Substitutions in a nanobody modelled against a chemoreceptor zinc-binding domain

The target was a chemoreceptor zinc-binding domain-containing protein from Rhodobacterales.

Target sequence: MSTPEIYQKLTDAIGAHGAWKHRLRVAVHMNDRQDLVKDAGDHHNCAFGRWLDGLSPEVRGSQEAQETIRRHAEFHSKASKVAQKIVLGQKDLALALLDAEFSEASKVLTSAVSRWKFAVSR

Starting nanobody, numbered sequentially along the chain: EVKLVESGGGLVQPGGSLRLSCAASGSLSDYLLMGWYRQTPGKQRDLVADIDIDGDTNYGDSVKGRFTISRDNTKNTVYLQMNSLKPEDTAVYYCYGILAKTGLYWGQGTQVTVSS

Folding the sequences together gives this model.
């Protein structure tokens, strides 16, 4: 797998995951649906997750890749918890989770992906 | 087919205790969240308690300290221990569960009546 290909996938991941906070905040105020829990929580079935699962052992073995894999799973776990409160109509709890645990997981994932992008660009 | 079956409701005096059970079809490990809402006639539904797949619990303000939610994965059952019951706890108690793939499901409800 080429360095430019890895760099582009990491760039795409930042954009794809960076919009989730706004998406979840909008969903708190709309009559949202049960598919939000599926969409938010399935880290193996999002495009980035499928790409991570298909990596060769050599690429996956780097410290940057391993950290990103962990933080990506954590991101979707926290997104799922926000989505669970949304579908139950628990708006105050959903916003509290969104602004605390989810926001932290999002920042940490973005940082991990950015470190990996820097590592492969050297 | 997802199926949630509540049991353990009934009539109890103020200060008494009841234990509700919610038996889930399939494996309880497939459920991201299990919990209880209650419905009093003429009022909005209240969150009672829920417990997620990580074991984290959440309680409604009116029941904190009196009710305890737990899960037993070997019996595919979630329990609600209700202590120090008050007339205000009188309601139909609904079990609910969230599965990652198919979303939110509700049980049929069980009546709890607290009356002197």
């Amino acid at each position: 797998m080429s360095t430019p290909e890895i760099y582009q996938k990491l760039t795409d991941a930042i954009g794809a995951h960076g919009a989730w906070k706004h998406r979840l905040r909008v969903a708190v105020h709309m009559n949202d649906r049960q598919d939000l829990v599926k969409d938010a929580g399935d880290h193996h079935n999002c495009a980035f997750g499928r790409w991570l699962d298909g990596l060769s052992p050599e690429v996956r073995g780097s410290q940057e890749a391993q950290e990103t894999i962990r933080r990506h799973a954590e991101f979707h776990s926290k997104a799922s918890k926000v989505a669970q409160k949304i579908v139950l109509g628990q708006k105050d709890l959903a916003l509290a989770l969104l602004d605390a645990e989810f926001s932290e997981a999002s920042k940490v994932l973005t940082s991990a992906v950015s470190r990996w992008k820097f590592a492969v660009s050297r | 087919e997802v199926k949630l079956v509540e049991s353990g409701g009934g009539l109890v005096q103020p200060g008494g205790s009841l234990r509700l059970s919610c038996a889930a079809s399939g494996s309880l490990s497939d459920y991201l969240l299990m919990g209880w809402y209650r419905q009093t006639p003429g009022k909005q539904r209240d969150l009672v308690a829920d417990i997620d797949i990580d074991g984290d619990t959440n309680y409604g303000d009116s029941v904190k300290g009196r009710f305890t939610i737990s899960r037993d994965n070997t019996k595919n059952t979630v329990y609600l221990q209700m202590n120090s019951l008050k007339p205000e706890d009188t309601a139909v108690y609904y079990c609910y569960g969230i599965l990652a793939k198919t979303g939110l499901y509700w049980g049929q409800g069980t009546q709890v009546t607290v009356s002197s």

All structures and changes in binding described here were predicted by computation, and none was measured.

The first step changed asparagine 58 to aspartate in CDR2 and tyrosine 96 to isoleucine in CDR3, and the variant ranked higher. Asn58 had only grazed the target, whereas Asp58 formed a salt bridge with target Lys85 and rested against target Leu93. Ile96 lay against target Leu88, as the tyrosine had, while the binder's Tyr37 exchanged a hydrogen bond to the Leu88 backbone for packing on that residue. The new charge pair plausibly helped, although neither substitution was tested alone. This variant became the template, the design on which further substitutions were made.

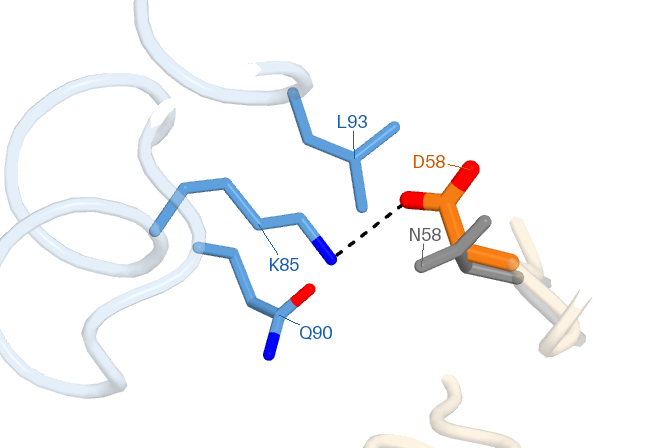
Asparagine 58 to aspartate beside target Lys85, Gln90 and Leu93, with the old side chain gray, the new one orange and target residues blue. Dashes in these pictures mark polar contacts in a single prediction; the description keeps to bonds found in a majority of the models.

Step 2 converted aspartate 54 to glutamate in CDR2 and threonine 102 to serine in CDR3. The pair came out behind in the prediction. Glu54 kept the salt bridge to target Lys81 and added a hydrogen bond to target Ser77, while neither residue at position 102 made steady contact. These contacts did not explain the decline.

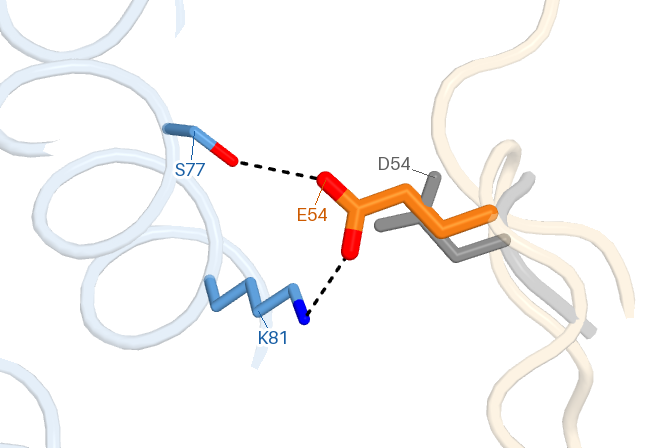
Aspartate 54 to glutamate, with target Ser77 and Lys81.

In step 3, aspartate 58 to glutamate was combined with leucine 104 to valine in CDR3, and the calculation strongly disfavored the result. No reliable binding arrangement emerged. In the template, Asp58 paired with target Lys85 and Leu104 lay against target Leu88. Lengthening the acid and shortening the hydrophobic side chain could each have spoiled the fit.

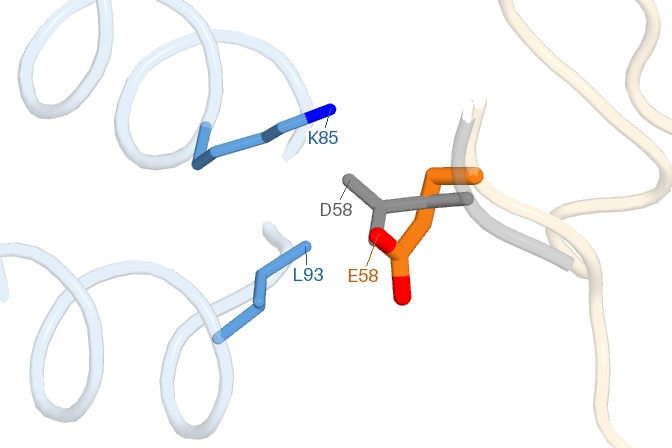
Aspartate 58 to glutamate, with target Lys85 and Leu93.

Step 4 introduced aspartate 54 to glutamate alone, which ranked lower than the template. The salt bridge to target Lys81 again survived. Since the charge was unchanged, the cost may have come from ordering a longer, more flexible side chain to make the same interaction.

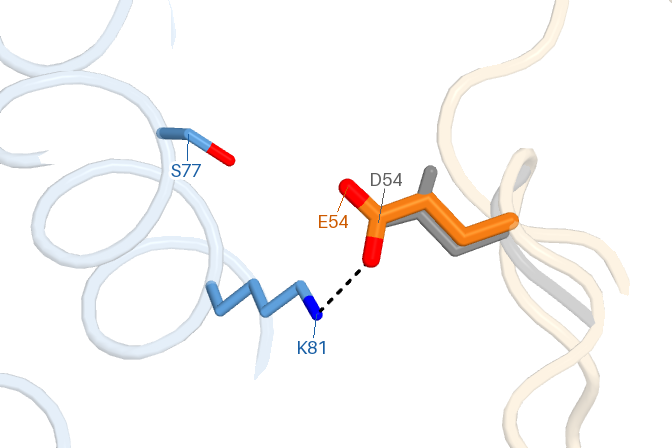
Aspartate 54 to glutamate as a single substitution, with target Ser77 and Lys81.

With aspartate 58 to glutamate alone, in step 5, the modelled interface deteriorated. Glu58 still touched target Leu93 but lost the salt bridge to Lys85, suggesting that the extra methylene misplaced the carboxylate. The binder's Leu33 also gained contact with target Leu88 as Ile96 lost it. The decline was smaller than in step 3, so Val104 had probably added to that loss.

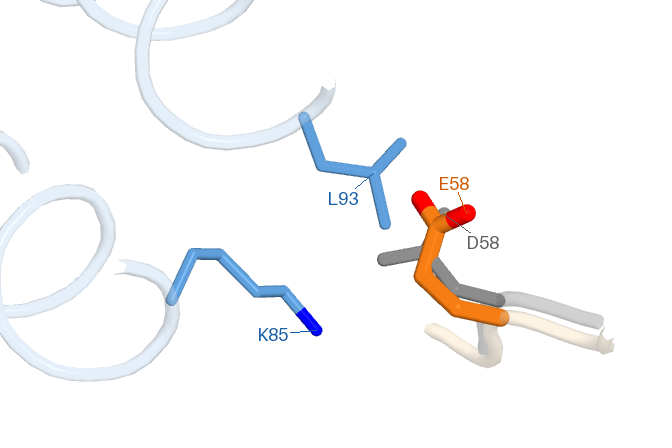
Aspartate 58 to glutamate as a single substitution, with target Lys85 and Leu93.

Step 6 changed aspartate 52 to phenylalanine and isoleucine 53 to aspartate, both in CDR2, and was predicted to stabilize the complex. Asp52 had formed a salt bridge with target Lys81; Phe52 instead spread across target Lys81, Gln84 and Lys85, and the binder's Leu33 gained contact with Leu88. An aromatic ring can cover the aliphatic stems of such polar residues, and Lys81 still had the binder's Asp54 and Asp56 as partners. Position 53 made no steady contact before or after, so the ring was the likelier contributor, though it was not isolated. Both substitutions entered the template.

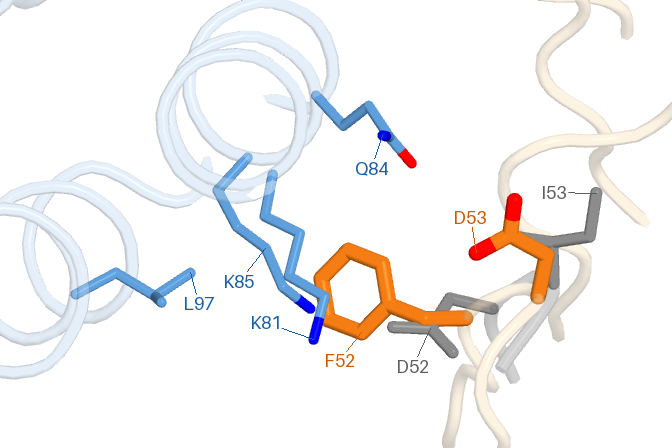
Aspartate 52 to phenylalanine and isoleucine 53 to aspartate, with target Lys81, Gln84, Lys85 and Leu97.

Step 7 paired aspartate 50 to isoleucine, in CDR2, with aspartate 58 to tyrosine. The variant ranked far lower and could not be placed on the target with confidence. Both aspartates had formed salt bridges with target Lys85, so their replacement presumably left its charge uncompensated beside two bulkier residues.

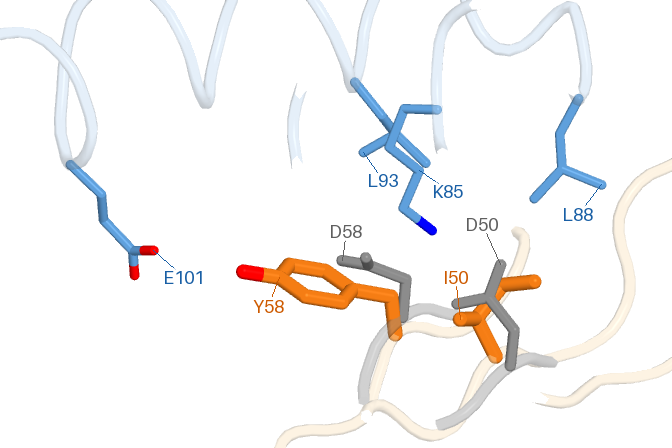
Aspartate 50 to isoleucine and aspartate 58 to tyrosine, overlaid on the template's pose, with target Lys85, Leu88, Leu93 and Glu101.

In step 8, phenylalanine 52 to glutamate and alanine 100 to valine, in CDR3, together came out far behind in the prediction. The binding mode became uncertain. Glutamate gave up the ring's broad contact with target Lys81, Gln84 and Lys85, while valine added bulk where Ala100 had only brushed target Val37 and Lys38. Aspartate had been accommodated at position 52 earlier, so negative charge alone was an unlikely explanation.

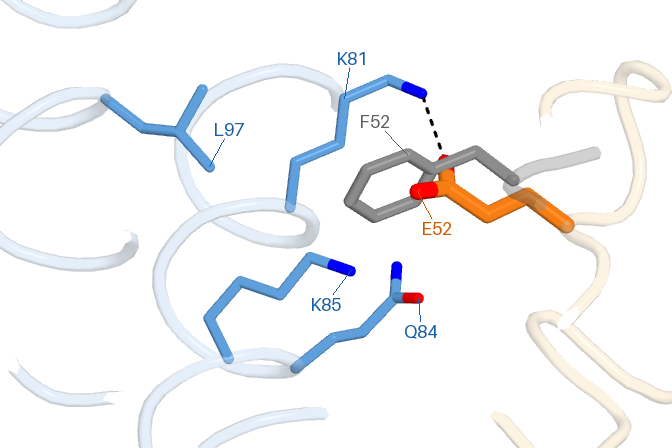
Phenylalanine 52 to glutamate, with target Lys81, Gln84, Lys85 and Leu97.

Step 9 changed isoleucine 98 to threonine in CDR3, and the modelled interface deteriorated sharply. Ile98 had contacted target Gln84 and Leu88, but Thr98 reached only Gln84, and the binder's Leu33 also lost contact with Leu88. The smaller, polar side chain appeared to loosen the hydrophobic cluster around that target leucine.

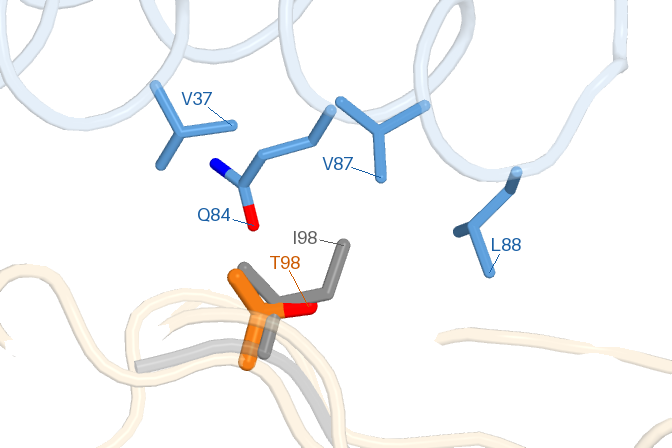
Isoleucine 98 to threonine, with target Val37, Gln84, Val87 and Leu88.

Isoleucine 98 to alanine, in step 10, was predicted to destabilize the complex greatly. No dependable pose was obtained. Alanine is nonpolar but offers only a methyl group, so this result and the threonine result together suggested that contact with target Gln84 and Leu88 required sufficient hydrophobic bulk.

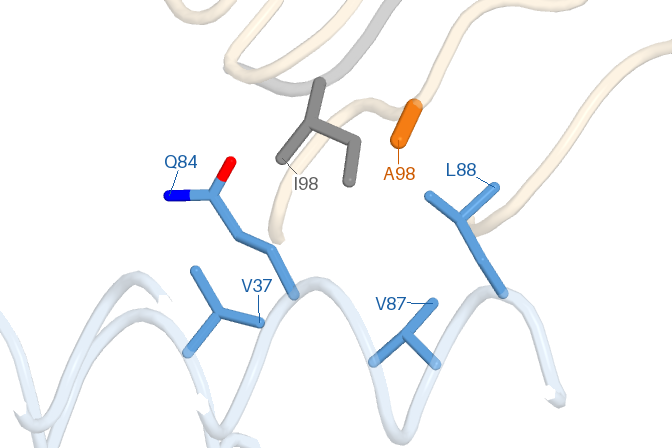
Isoleucine 98 to alanine, with target Val37, Gln84, Val87 and Leu88.

Step 11 combined leucine 32 to isoleucine in CDR1 with aspartate 50 to asparagine, and was heavily disfavored by the calculation. The nanobody's placement was left unresolved. Both substitutions preserved size, but one moved the branch point of a side chain lying against target Gln84 and the other removed a charge paired with target Lys85. Either could have been responsible.

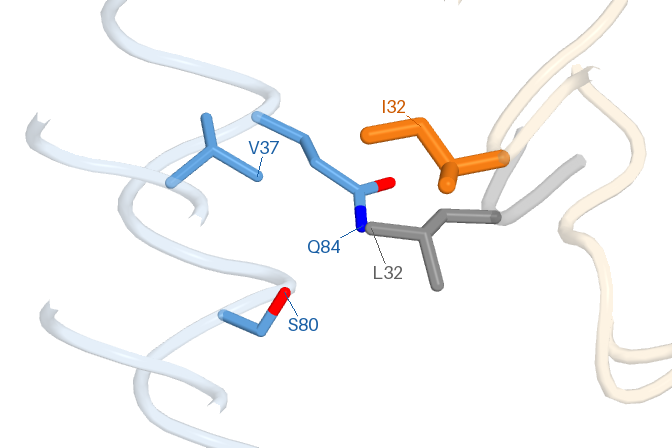
Leucine 32 to isoleucine, with target Val37, Ser80 and Gln84.

In step 12, aspartate 58 to methionine ranked far below the template. It yielded no trustworthy pose. Methionine might suit target Leu93, but it cannot form the salt bridge to Lys85. Together with the glutamate result, and the accommodation of asparagine at the start, this suggested that both short length and negative charge mattered here.

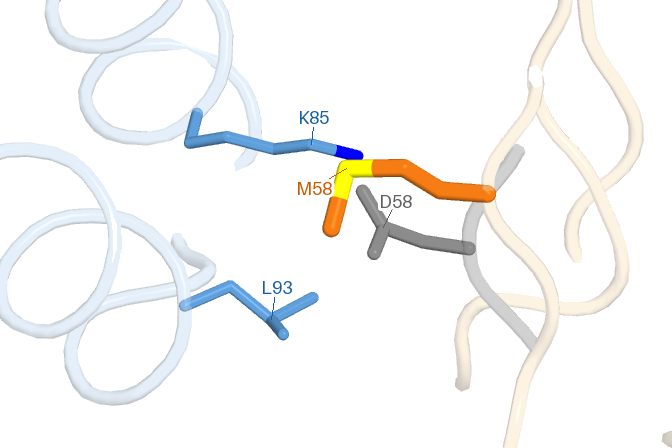
Aspartate 58 to methionine, with target Lys85 and Leu93.

Step 13 changed isoleucine 96 to valine, which came out ahead in the prediction. Val96 remained against target Leu88, although the binder's Tyr37 lost its hydrogen bond to target Gln90. The contacts offered no clear reason for the gain; one carbon fewer may have eased crowding around Leu88. Val96 was kept in the template.

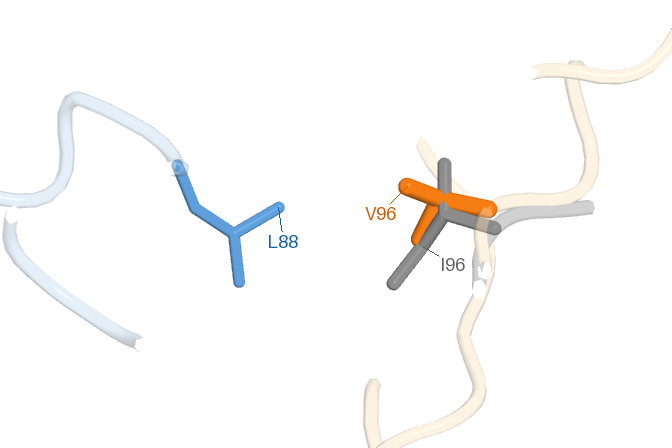
Isoleucine 96 to valine, with target Leu88.

Leucine 32 to alanine, in step 14, was disfavored by the calculation. Ala32 scarcely reached target Gln84, against which the leucine had rested. The binder's Leu33 picked up contact with Gln84, but its framework Leu47 lost contact with target Gln90. The neighbouring leucine apparently could not make up for the missing surface.

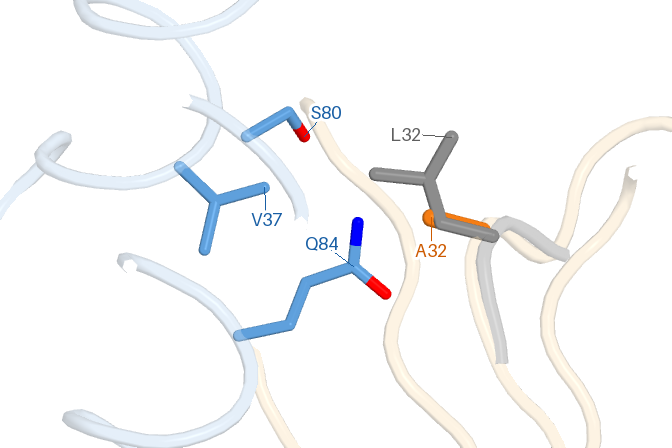
Leucine 32 to alanine, with target Val37, Ser80 and Gln84.

Step 15 changed both leucine 32 and isoleucine 98 to phenylalanine, and the variant fell far behind in the prediction. No well-defined complex was found. Both original residues touched target Gln84, and Ile98 also touched Leu88, so two rigid rings may have overfilled the same region.

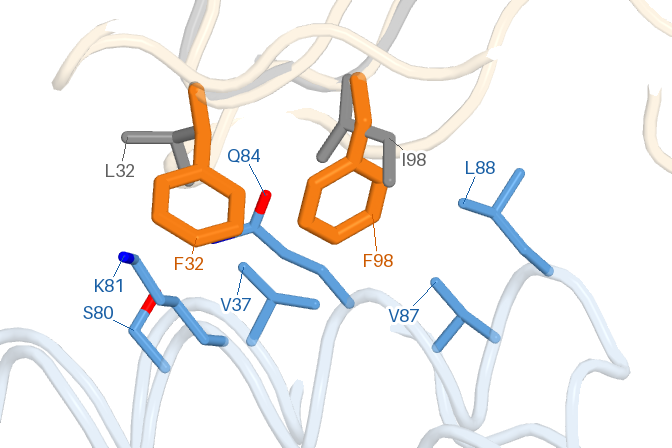
Leucine 32 and isoleucine 98 to phenylalanine, overlaid on the template's pose, with target Val37, Ser80, Lys81, Gln84, Val87 and Leu88.

In step 16, leucine 33 to tyrosine in CDR1 accompanied alanine 100 to tyrosine, and the modelled interface deteriorated markedly. Tyr33 retained contact with target Leu88. Tyr100 packed against target Lys38 and Asp42 and hydrogen-bonded to the latter, where alanine had merely skimmed Lys38. However, the binder's Leu32 lost contact with target Gln84, and Asp58 with target Leu93. The larger rings may have shifted the nanobody, trading established contacts for peripheral ones.

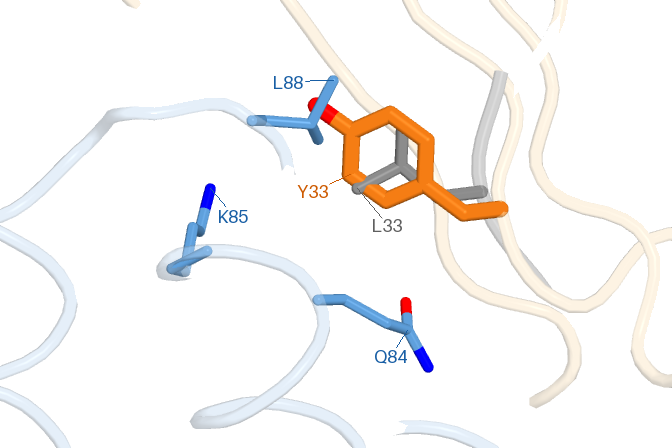
Leucine 33 to tyrosine, with target Gln84, Lys85 and Leu88.

Step 17 joined leucine 33 to alanine with phenylalanine 52 to glutamate, and was predicted to destabilize the complex severely. The pose could not be established with confidence. The substitutions removed nonpolar surface that had faced target Leu88 and the Lys81, Gln84 and Lys85 group, respectively. Glu52 had also featured in the decline of step 8, but never appeared alone.

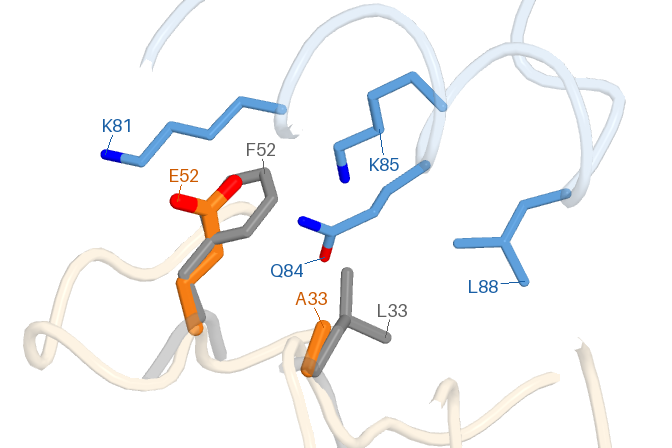
Leucine 33 to alanine and phenylalanine 52 to glutamate, overlaid on the template's pose, with target Lys81, Gln84, Lys85 and Leu88.

Step 18 changed leucine 33 to asparagine and valine 96 to tyrosine, and the variant ranked much lower. Asn33 formed a hydrogen bond with target Gln84 in place of the leucine's packing on Leu88, which Tyr96 still touched. The binder's Tyr37 regained its hydrogen bond to target Gln90, while Asp58 lost contact with Leu93. The added polar interactions seemed not to offset the lost packing and the extra bulk at position 96.

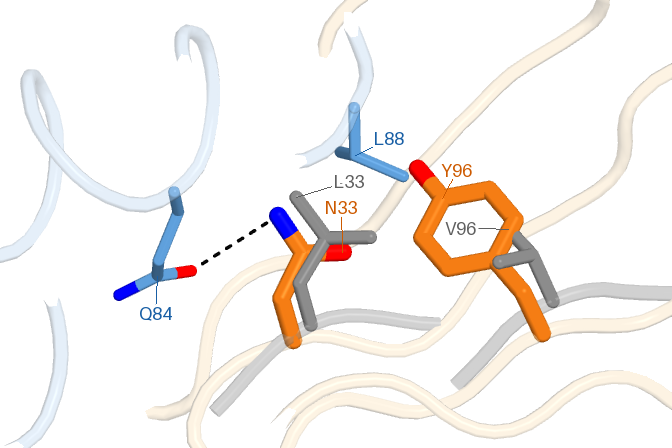
Leucine 33 to asparagine and valine 96 to tyrosine, with target Gln84 and Leu88.

The best design overall was the template from step 13, carrying Phe52, Asp53, Asp58 and Val96. It ranked far higher than the starting nanobody, and its interface was predicted with confidence.

Final sequence: EVKLVESGGGLVQPGGSLRLSCAASGSLSDYLLMGWYRQTPGKQRDLVADIFDDGDTDYGDSVKGRFTISRDNTKNTVYLQMNSLKPEDTAVYYCVGILAKTGLYWGQGTQVTVSS

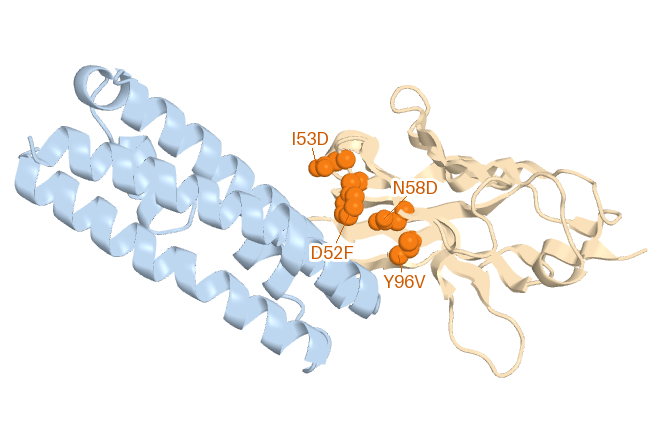
The final complex, with the target pale blue, the binder pale orange and the side chains that differ from the start shown as orange spheres.

The predictions favored a binder that surrounded target Leu88 with aliphatic side chains of well-matched size: Leu33, Ile98, Leu104 and the compact Val96, joined by framework Tyr37. Leu32 and Ile98 covered target Gln84, Tyr37 and Leu47 rested on Gln90, and the ring of Phe52 spanned Lys81, Gln84 and Lys85. The target lysines were best served by short acids, Asp54 and Asp56 for Lys81, and Asp50 and Asp58 for Lys85.

The clearest changes to avoid, each disfavored on its own, were lengthening Asp54 or Asp58, replacing Asp58 with methionine, and shrinking Leu32 or Ile98. Neutralizing Asp50, placing glutamate at position 52, replacing Leu33 and adding aromatic bulk at positions 32, 96, 98 or 100 were disfavored in combinations, leaving their individual effects uncertain. Throughout, additional hydrogen bonds were a poorer guide to predicted binding than close hydrophobic fit and well-placed charges.